# Reading a nanobody interface, mutation by mutation

The target is an HTH Mu-type domain-containing protein from Pseudomonadota.

Target sequence: MPAPVREALAQRELTAAYESRPDYQRNDYLGWIAAAKLEVTRAKRLAQMLDELARGDVYMNMIWRRRVPVR

Starting nanobody, numbered sequentially along the chain: QLQLVESGGGLVQAGGSLRLSCTASGSYHRIGWFRQGPGKEREFVAVIAASDGSTYYVDSVKGRFTISRDNAKNTLYLQMNSLKSEDTAVYYCAALVMEGDMTWYWGKGTRVTVSS

A model of the two together, with the target as the first chain:
């Protein structure tokens, strides 16, 4: 995990939310952020991951679960 | 734009089996099945990665449903065994494309009705 991503998760208190996601979701987020060629694009992708983790039920713009309690 | 066409839905007795198909018009990062039952929100069923074929299932279908693909035909399958009335739904094929901004593409769905 790149240090900027790890630091952003810690800053938003979303580390546990990230670690609770299935492996495919974690891998998709990291690969997607890392594939950005421009820093502005990478920052937008990182921000989207953080927002989706905070919401809890969204993964890559898709609602992925319907009965998981709010934590 | 990626197009997805589902087929294989129908009426089946409880305990029976049915196989759904989805043909994709192009490449994707991840593809899977979602379903929406009468009066319910759409729910995740299963996904498979294009890269390594790794799979993930919702708990309610583990051991009964199997997701697979035929790469030569660019076709996704869902083998549904031991069907229950609660499996009645419209089943949607959905694919994630992560080139540029990520986008989900959806098929029109295929109806599965499980009768008692």
């Amino acid at each position: 995990m790149p240090a900027p991503v790890r630091e952003a998760l810690a800053q938003r208190e979303l580390t546990a939310a990230y670690e609770s996601r299935p492996d495919y979701q974690r891998n998709d987020y990291l690969g997607w952020i890392a594939a950005a060629k421009l820093e502005v694009t990478r920052a937008k992708r990182l921000a989207q991951m953080l927002d989706e983790l905070a919401r809890g039920d969204v993964y890559m713009n898709m609602i992925w679960r319907r009965r998981v309690p709010v934590r | 734009q990626l197009q997805l066409v589902e087929s294989g839905g129908g009426l089946v007795q409880a305990g029976g089996s049915l196989r759904l198909s989805c043909t994709a018009s192009g490449s994707y990062h991840r593809i899977g099945w979602f379903r929406q039952g009468p009066g319910k929100e759409r729910e995740f069923v299963a996904v498979i990665a294009a890269s390594d074929g790794s799979t993930y299932y919702v708990d309610s279908v583990k051991g009964r449903f199997t997701i697979s693909r035929d790469n030569a035909k660019n076709t996704l399958y869902l083998q549904m065994n031991s069907l229950k009335s609660e499996d009645t739904a419209v089943y949607y094929c959905a694919a994630l494309v992560m080139e540029g901004d990520m986008t989900w593409y959806w098929g029109k769905g295929t109806r599965v009705t499980v009768s008692s």

Every structure and binding outcome here is a computed prediction, and nothing has been measured.

## The helical face around target Trp32, Asp28 and Tyr24

Round 1 makes Met98Lys in the nanobody's third binding loop, CDR3, and computed binding goes down sharply. Met98 rests against target Trp32, a good pairing of a flexible, nonpolar side chain with a broad aromatic ring. Lysine has similar reach but ends in a charge, which is probably costly to pull out of water here. The variant has no reliable predicted pose, and the starting sequence remains the working design.

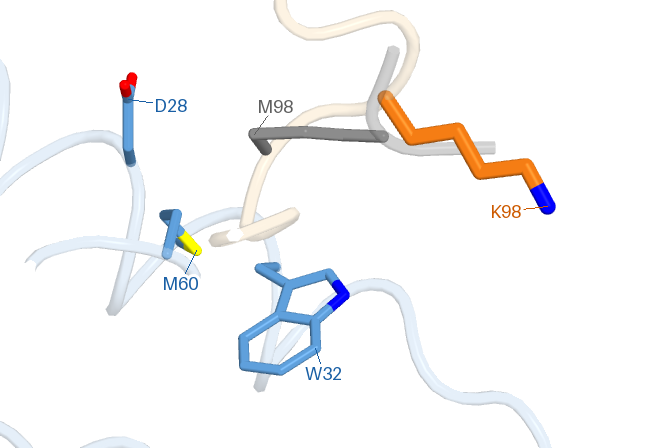
Met98Lys, overlaid on the earlier pose, with the old side chain in gray, the new one in orange and target Asp28, Trp32 and Met60 in blue. Throughout, dashed lines are the polar contacts of just the one model drawn; the description keeps to bonds found in a majority of the models.

In round 2, Tyr56Met, at the far edge of CDR2, comes out behind in the prediction. The nanobody's tyrosine lies against target Pro22 and Tyr24. Methionine keeps the nonpolar character but gives up the flat ring, a shape that suits both of those partners. The ring may therefore matter, though the variant's placement is too uncertain to show new contacts.

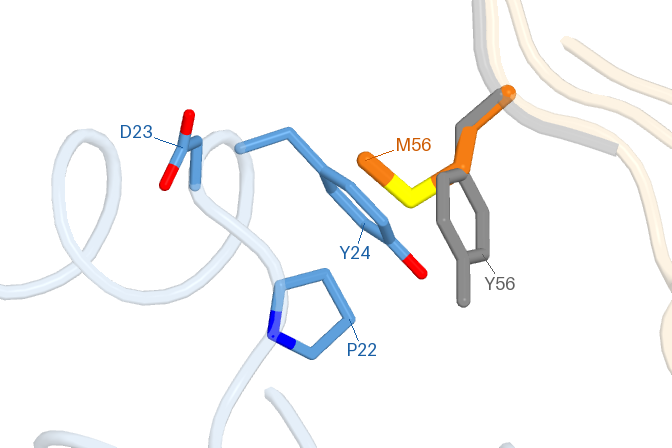
Tyr56Met, superposed on the earlier pose, beside target Pro22, Asp23 and Tyr24.

Round 3 moves to CDR1 with Arg30Phe, which is expected to be a much weaker binder. Arg30 does two jobs, leaning on target Tyr24 and forming a salt bridge with target Asp28. Phenylalanine could in principle meet the tyrosine, but it offers nothing to a carboxylate. No dependable pose emerges, plausibly because a bulky, nonpolar ring replaces the acid's charged partner.

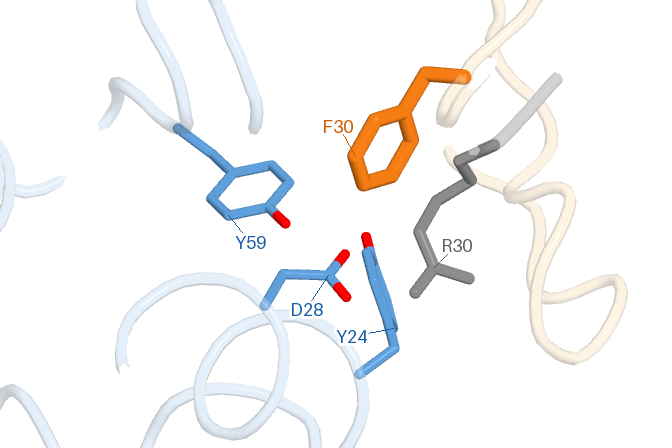
Arg30Phe with target Tyr24, Asp28 and Tyr59.

With Tyr56His in round 4, computed binding is about unchanged. Histidine touches target Pro22 and Tyr24 just as tyrosine does. Set beside the methionine result, this suggests that a flat aromatic ring is the useful feature and that tyrosine's hydroxyl is dispensable. A tie does not displace the working design, so Tyr56 stays.

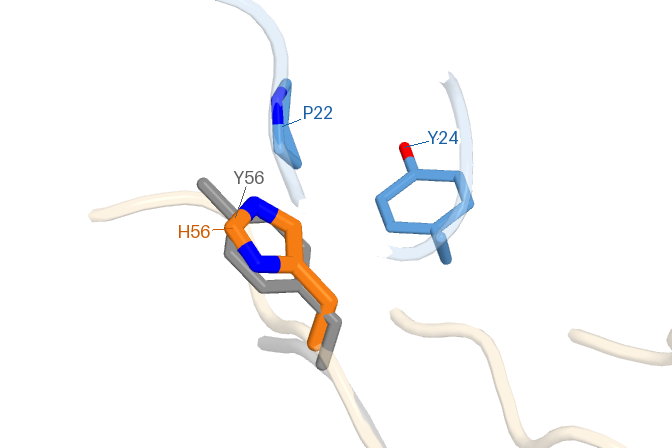
Tyr56His next to target Pro22 and Tyr24.

## Around target Met60 and Asp28

Round 5 tries Leu96Tyr near the start of CDR3, and it scores below the working design. Leu96 makes a nonpolar contact with Met60, in a loop of the target. Tyrosine is longer, more rigid and polar at its tip, so it may fit this spot poorly. The prediction does not settle on a pose that could confirm this.

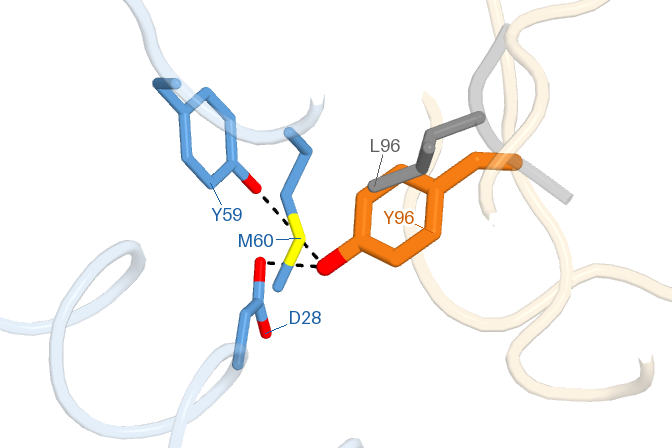
Leu96Tyr among target Asp28, Tyr59 and Met60.

Arg30Pro, in round 6, is expected to be a weaker binder. Proline has neither arginine's reach toward target Tyr24 nor its charge for target Asp28, and the variant cannot be placed with confidence. The penalty is smaller than with phenylalanine, perhaps because losing the salt bridge costs less when no large ring has to be accommodated as well.

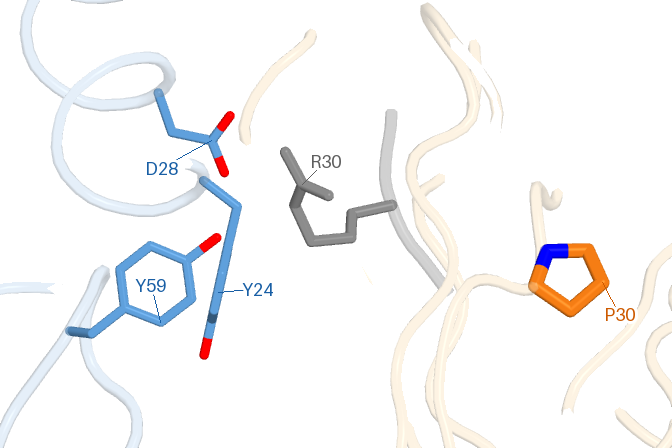
Arg30Pro, overlaid on the earlier pose, with target Tyr24, Asp28 and Tyr59.

Round 7 makes Met102Val in CDR3, and computed binding goes up sharply. Methionine stretches across target Trp32, Gln48, Met60 and Asn61, whereas valine confines itself to Trp32 and Met60. Touching more of the target is thus no guarantee of a better prediction. A short, branched side chain probably fits this nonpolar patch more neatly and has less freedom to lose on binding. Val102 enters the working design.

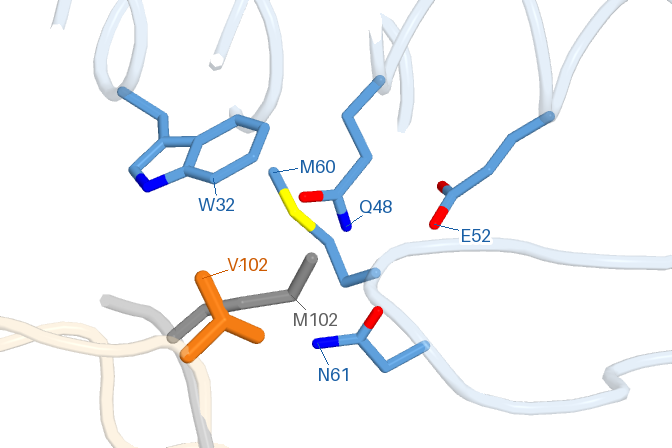
Met102Val with target Trp32, Gln48, Glu52, Met60 and Asn61.

## From target Tyr24 across to Arg45

In round 8, Val47Pro, where the framework leads into CDR2, scores above the working design. Valine and proline both sit against target Tyr24, so the contacts do not explain the gain. Proline's ring often pairs well with an aromatic face, and it also restricts the backbone, so either effect could contribute. Pro47 is carried forward with Val102.

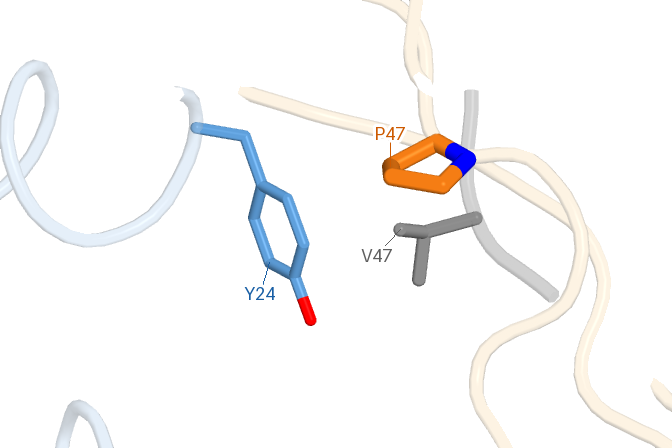
Val47Pro beside target Tyr24.

Round 9 introduces Leu96Asp, which comes out far behind in the prediction. Leucine's nonpolar contact with target Met60 is traded for a short, charged side chain, and no trustworthy pose results. Burying a carboxylate is generally expensive, and nearby target Asp28 could add repulsion. Together with the tyrosine result, this points to a need for a medium-sized hydrophobic residue.

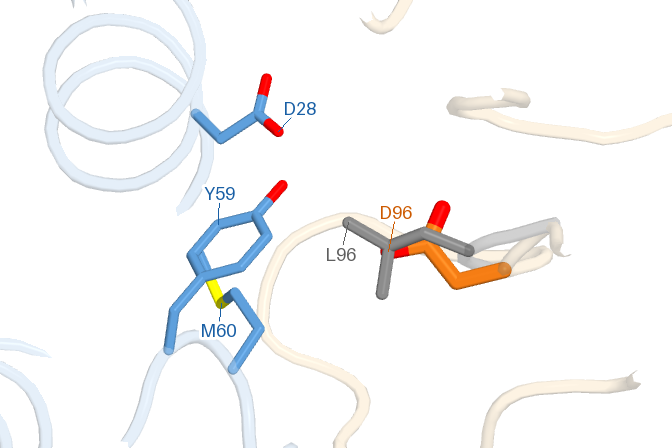
Leu96Asp, superposed on the earlier pose, with target Asp28, Tyr59 and Met60.

Gly100Pro, in the middle of CDR3, is the mutation for round 10, and the variant is expected to be a stronger binder. In the working design Gly100 only grazes target Arg45, and proline does the same. The changes appear next door: nanobody Glu99 gains a salt bridge with Arg45, and nanobody Met98 now also meets target Asp28. Proline probably holds the loop in a shape that presents these neighbors well. It joins Pro47 and Val102 in the working design.

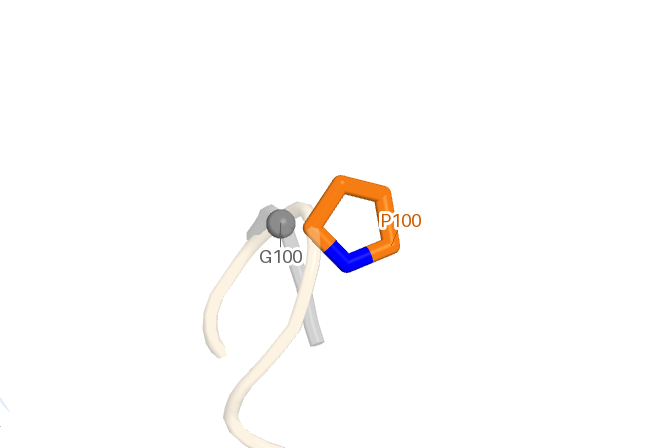
Gly100Pro, with no target residue near enough to be drawn.

## The target loop from Tyr59 to Met62

Round 11 tests Val102Tyr, and it scores far below the working design. At this stage Val102 touches target Trp32, Met60 and Asn61, with a backbone hydrogen bond to Asn61. Tyrosine keeps Trp32 and Met60 but loses Asn61 altogether. Target Met60 also parts from nanobody Leu96 and meets nanobody Trp104. The large ring seems to rearrange the local packing, which fits valine's earlier advantage over the longer methionine.

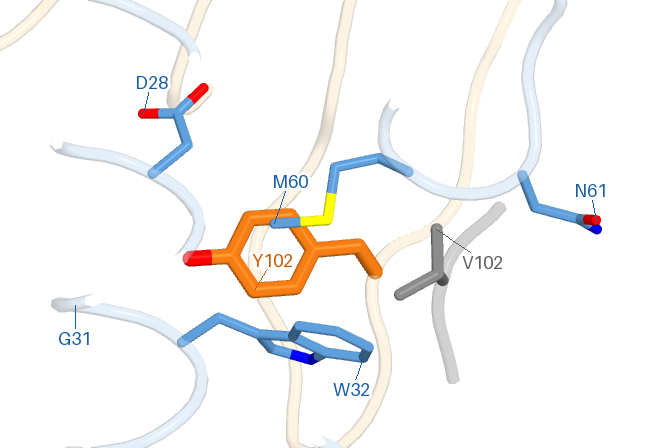
Val102Tyr among target Asp28, Gly31, Trp32, Met60 and Asn61.

When round 12 makes Trp104Gln, late in CDR3, computed binding goes down steeply. Tryptophan lies against target Tyr59 and Met62 and hydrogen-bonds to the backbone of target Met60. Glutamine keeps Met62, loses Tyr59 and bonds to the backbone of target Asn61 instead, while nanobody Val102 loses its own bond to that residue.

Elsewhere, nanobody Arg30 gains hydrogen bonds to target Tyr59 and the backbone of target Tyr24, and nanobody Leu96 reaches Tyr59. These additions apparently cannot replace the broad surface of tryptophan's indole ring.

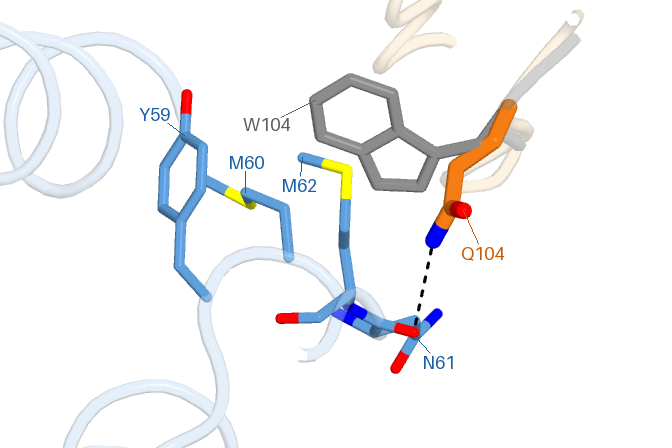
Trp104Gln with target Tyr59, Met60, Asn61 and Met62.

In round 13, Leu96Thr comes out behind in the prediction. Leucine reaches target Met60, but the shorter, more polar threonine makes no consistent contact with the target. Nanobody Met98 also exchanges its packing against target Trp32 for a backbone hydrogen bond. Leucine appears to offer a combination of size and nonpolar character that threonine, aspartate and tyrosine all miss.

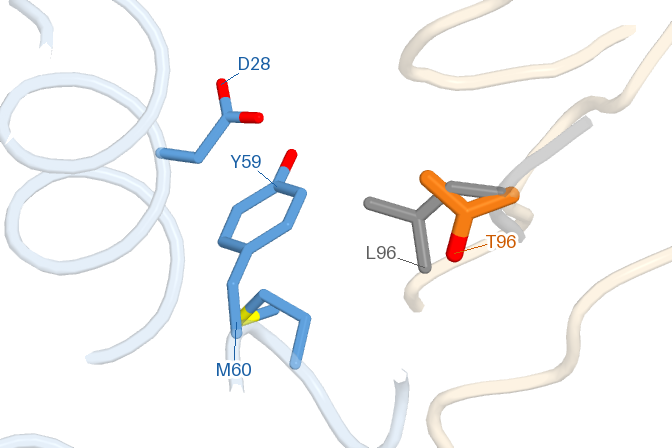
Leu96Thr near target Asp28, Tyr59 and Met60.

Round 14 brings Trp104Asp, which is expected to be a far weaker binder. Aspartate is too small to cover target Tyr59 and Met62, and its charged side chain cannot donate a hydrogen bond to the target backbone as an indole can. The pose is too uncertain to read. As with glutamine, the likely cost is the loss of a large aromatic surface, so Trp104 remains.

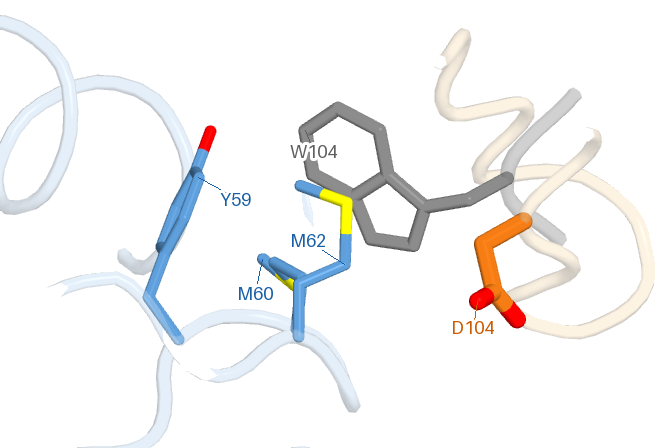
Trp104Asp, overlaid on the earlier pose, with target Tyr59, Met60 and Met62.

## The target's Tyr24 and Asp28 patch

Pro47Lys, in round 15, finishes about level with the working design in the prediction. Lysine keeps proline's contact with target Tyr24, hydrogen-bonds to that residue's backbone and forms a salt bridge with target Asp28. Nanobody Glu41 also gains a hydrogen bond to the backbone of target Arg66.

Other nanobody contacts shift or vanish. Arg30 moves its packing from target Tyr24 to Asp28, Tyr56 trades target Pro22 for Asp23, and Glu99 loses its salt bridge with target Arg45. Gains and losses seem to cancel, and Pro47 is kept.

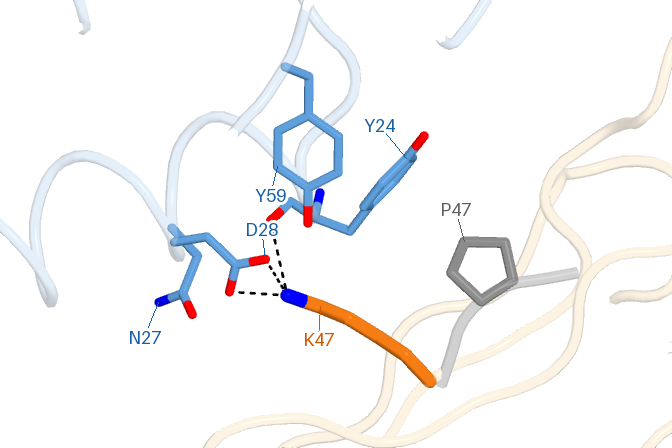
Pro47Lys with target Tyr24, Asn27, Asp28 and Tyr59.

Round 16 makes Arg30Lys, and computed binding goes down. Lysine preserves both the contact with target Tyr24 and the salt bridge with target Asp28, and it also presses against that aspartate. The contacts alone do not account for the drop. Arginine's flat guanidinium group may meet the ring and the carboxylate with better geometry, which would mean that charge is only part of the requirement.

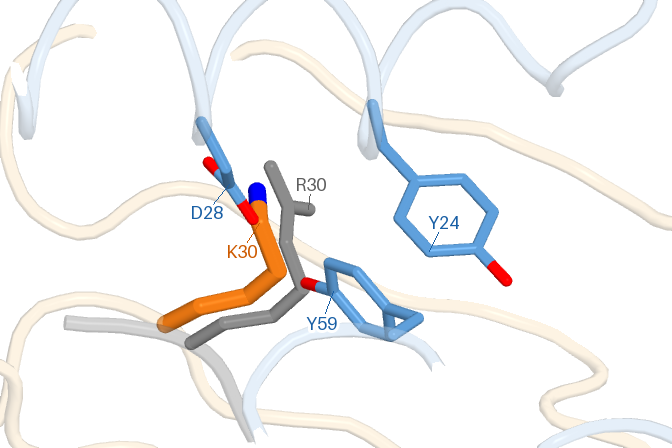
Arg30Lys beside target Tyr24, Asp28 and Tyr59.

## CDR3 beside target Arg45

In round 17, Pro100Trp comes out far behind in the prediction. Proline hardly meets target Arg45, while the tryptophan variant makes a backbone hydrogen bond to it. However, the pose shifts, and nanobody Glu41, Phe44 and Met98 lose their packing against target Arg66, Tyr24 and Asp28, respectively. The local bond appears to be poor compensation for a disturbance that spreads across the interface.

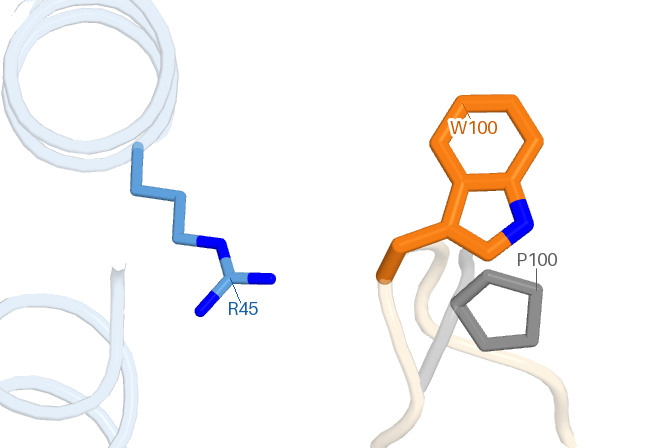
Pro100Trp with target Arg45.

Round 18 tries Pro100Asp, which scores below the working design. Like proline, aspartate only brushes target Arg45, yet nanobody Glu99 loses its salt bridge to that arginine. Placing an acid near a base does not ensure that they pair. The result again suggests that proline acts through the shape of the loop, and Pro100 stays.

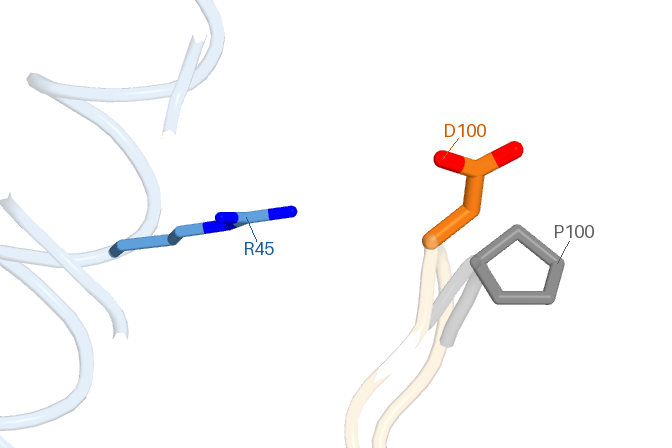
Pro100Asp with target Arg45.

## The whole interface

The best design overall is Val47Pro/Gly100Pro/Met102Val. It is expected to be a far stronger binder than the starting nanobody, and its interface is predicted with confidence.

Final sequence: QLQLVESGGGLVQAGGSLRLSCTASGSYHRIGWFRQGPGKEREFVAPIAASDGSTYYVDSVKGRFTISRDNAKNTLYLQMNSLKSEDTAVYYCAALVMEPDVTWYWGKGTRVTVSS

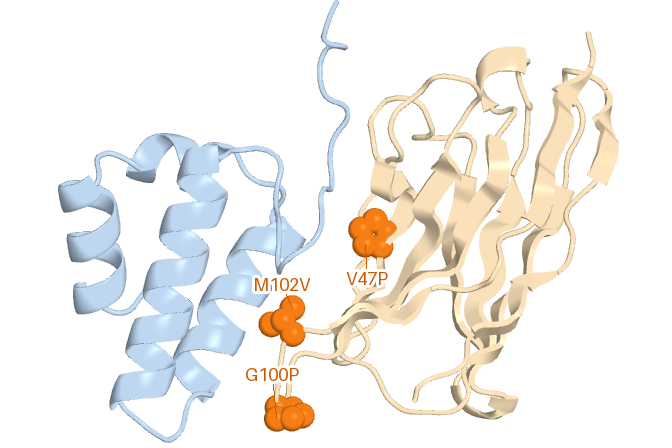
The final complex, with the target in pale blue, the nanobody in pale orange and the side chains of Pro47, Pro100 and Val102 as orange spheres.

The predictions favor a closely fitted, nonpolar CDR3 surface against target Trp32 and the loop from Tyr59 to Met62. On the nanobody, that means medium-sized leucine at 96, uncharged methionine at 98, compact valine at 102 and the broad ring of tryptophan at 104. Nanobody Phe34 and Trp106 also meet target Met62, though no round tests them.

Around target Tyr24 and Asp28, the predictions favor arginine at nanobody position 30, even over lysine, and an aromatic ring at 56, either tyrosine or histidine. Position 47 prefers proline to valine and accepts lysine about as well as proline. At 100, proline is favored, probably because it positions nanobody Glu99 for target Arg45.

The changes to avoid, by the same predictions, are charged or small polar residues at 96 and 104, lysine at 98, aspartate at 100, and large rings at 30, 96, 100 or 102. A new hydrogen bond or salt bridge is best judged alongside whatever it displaces elsewhere in the modelled interface.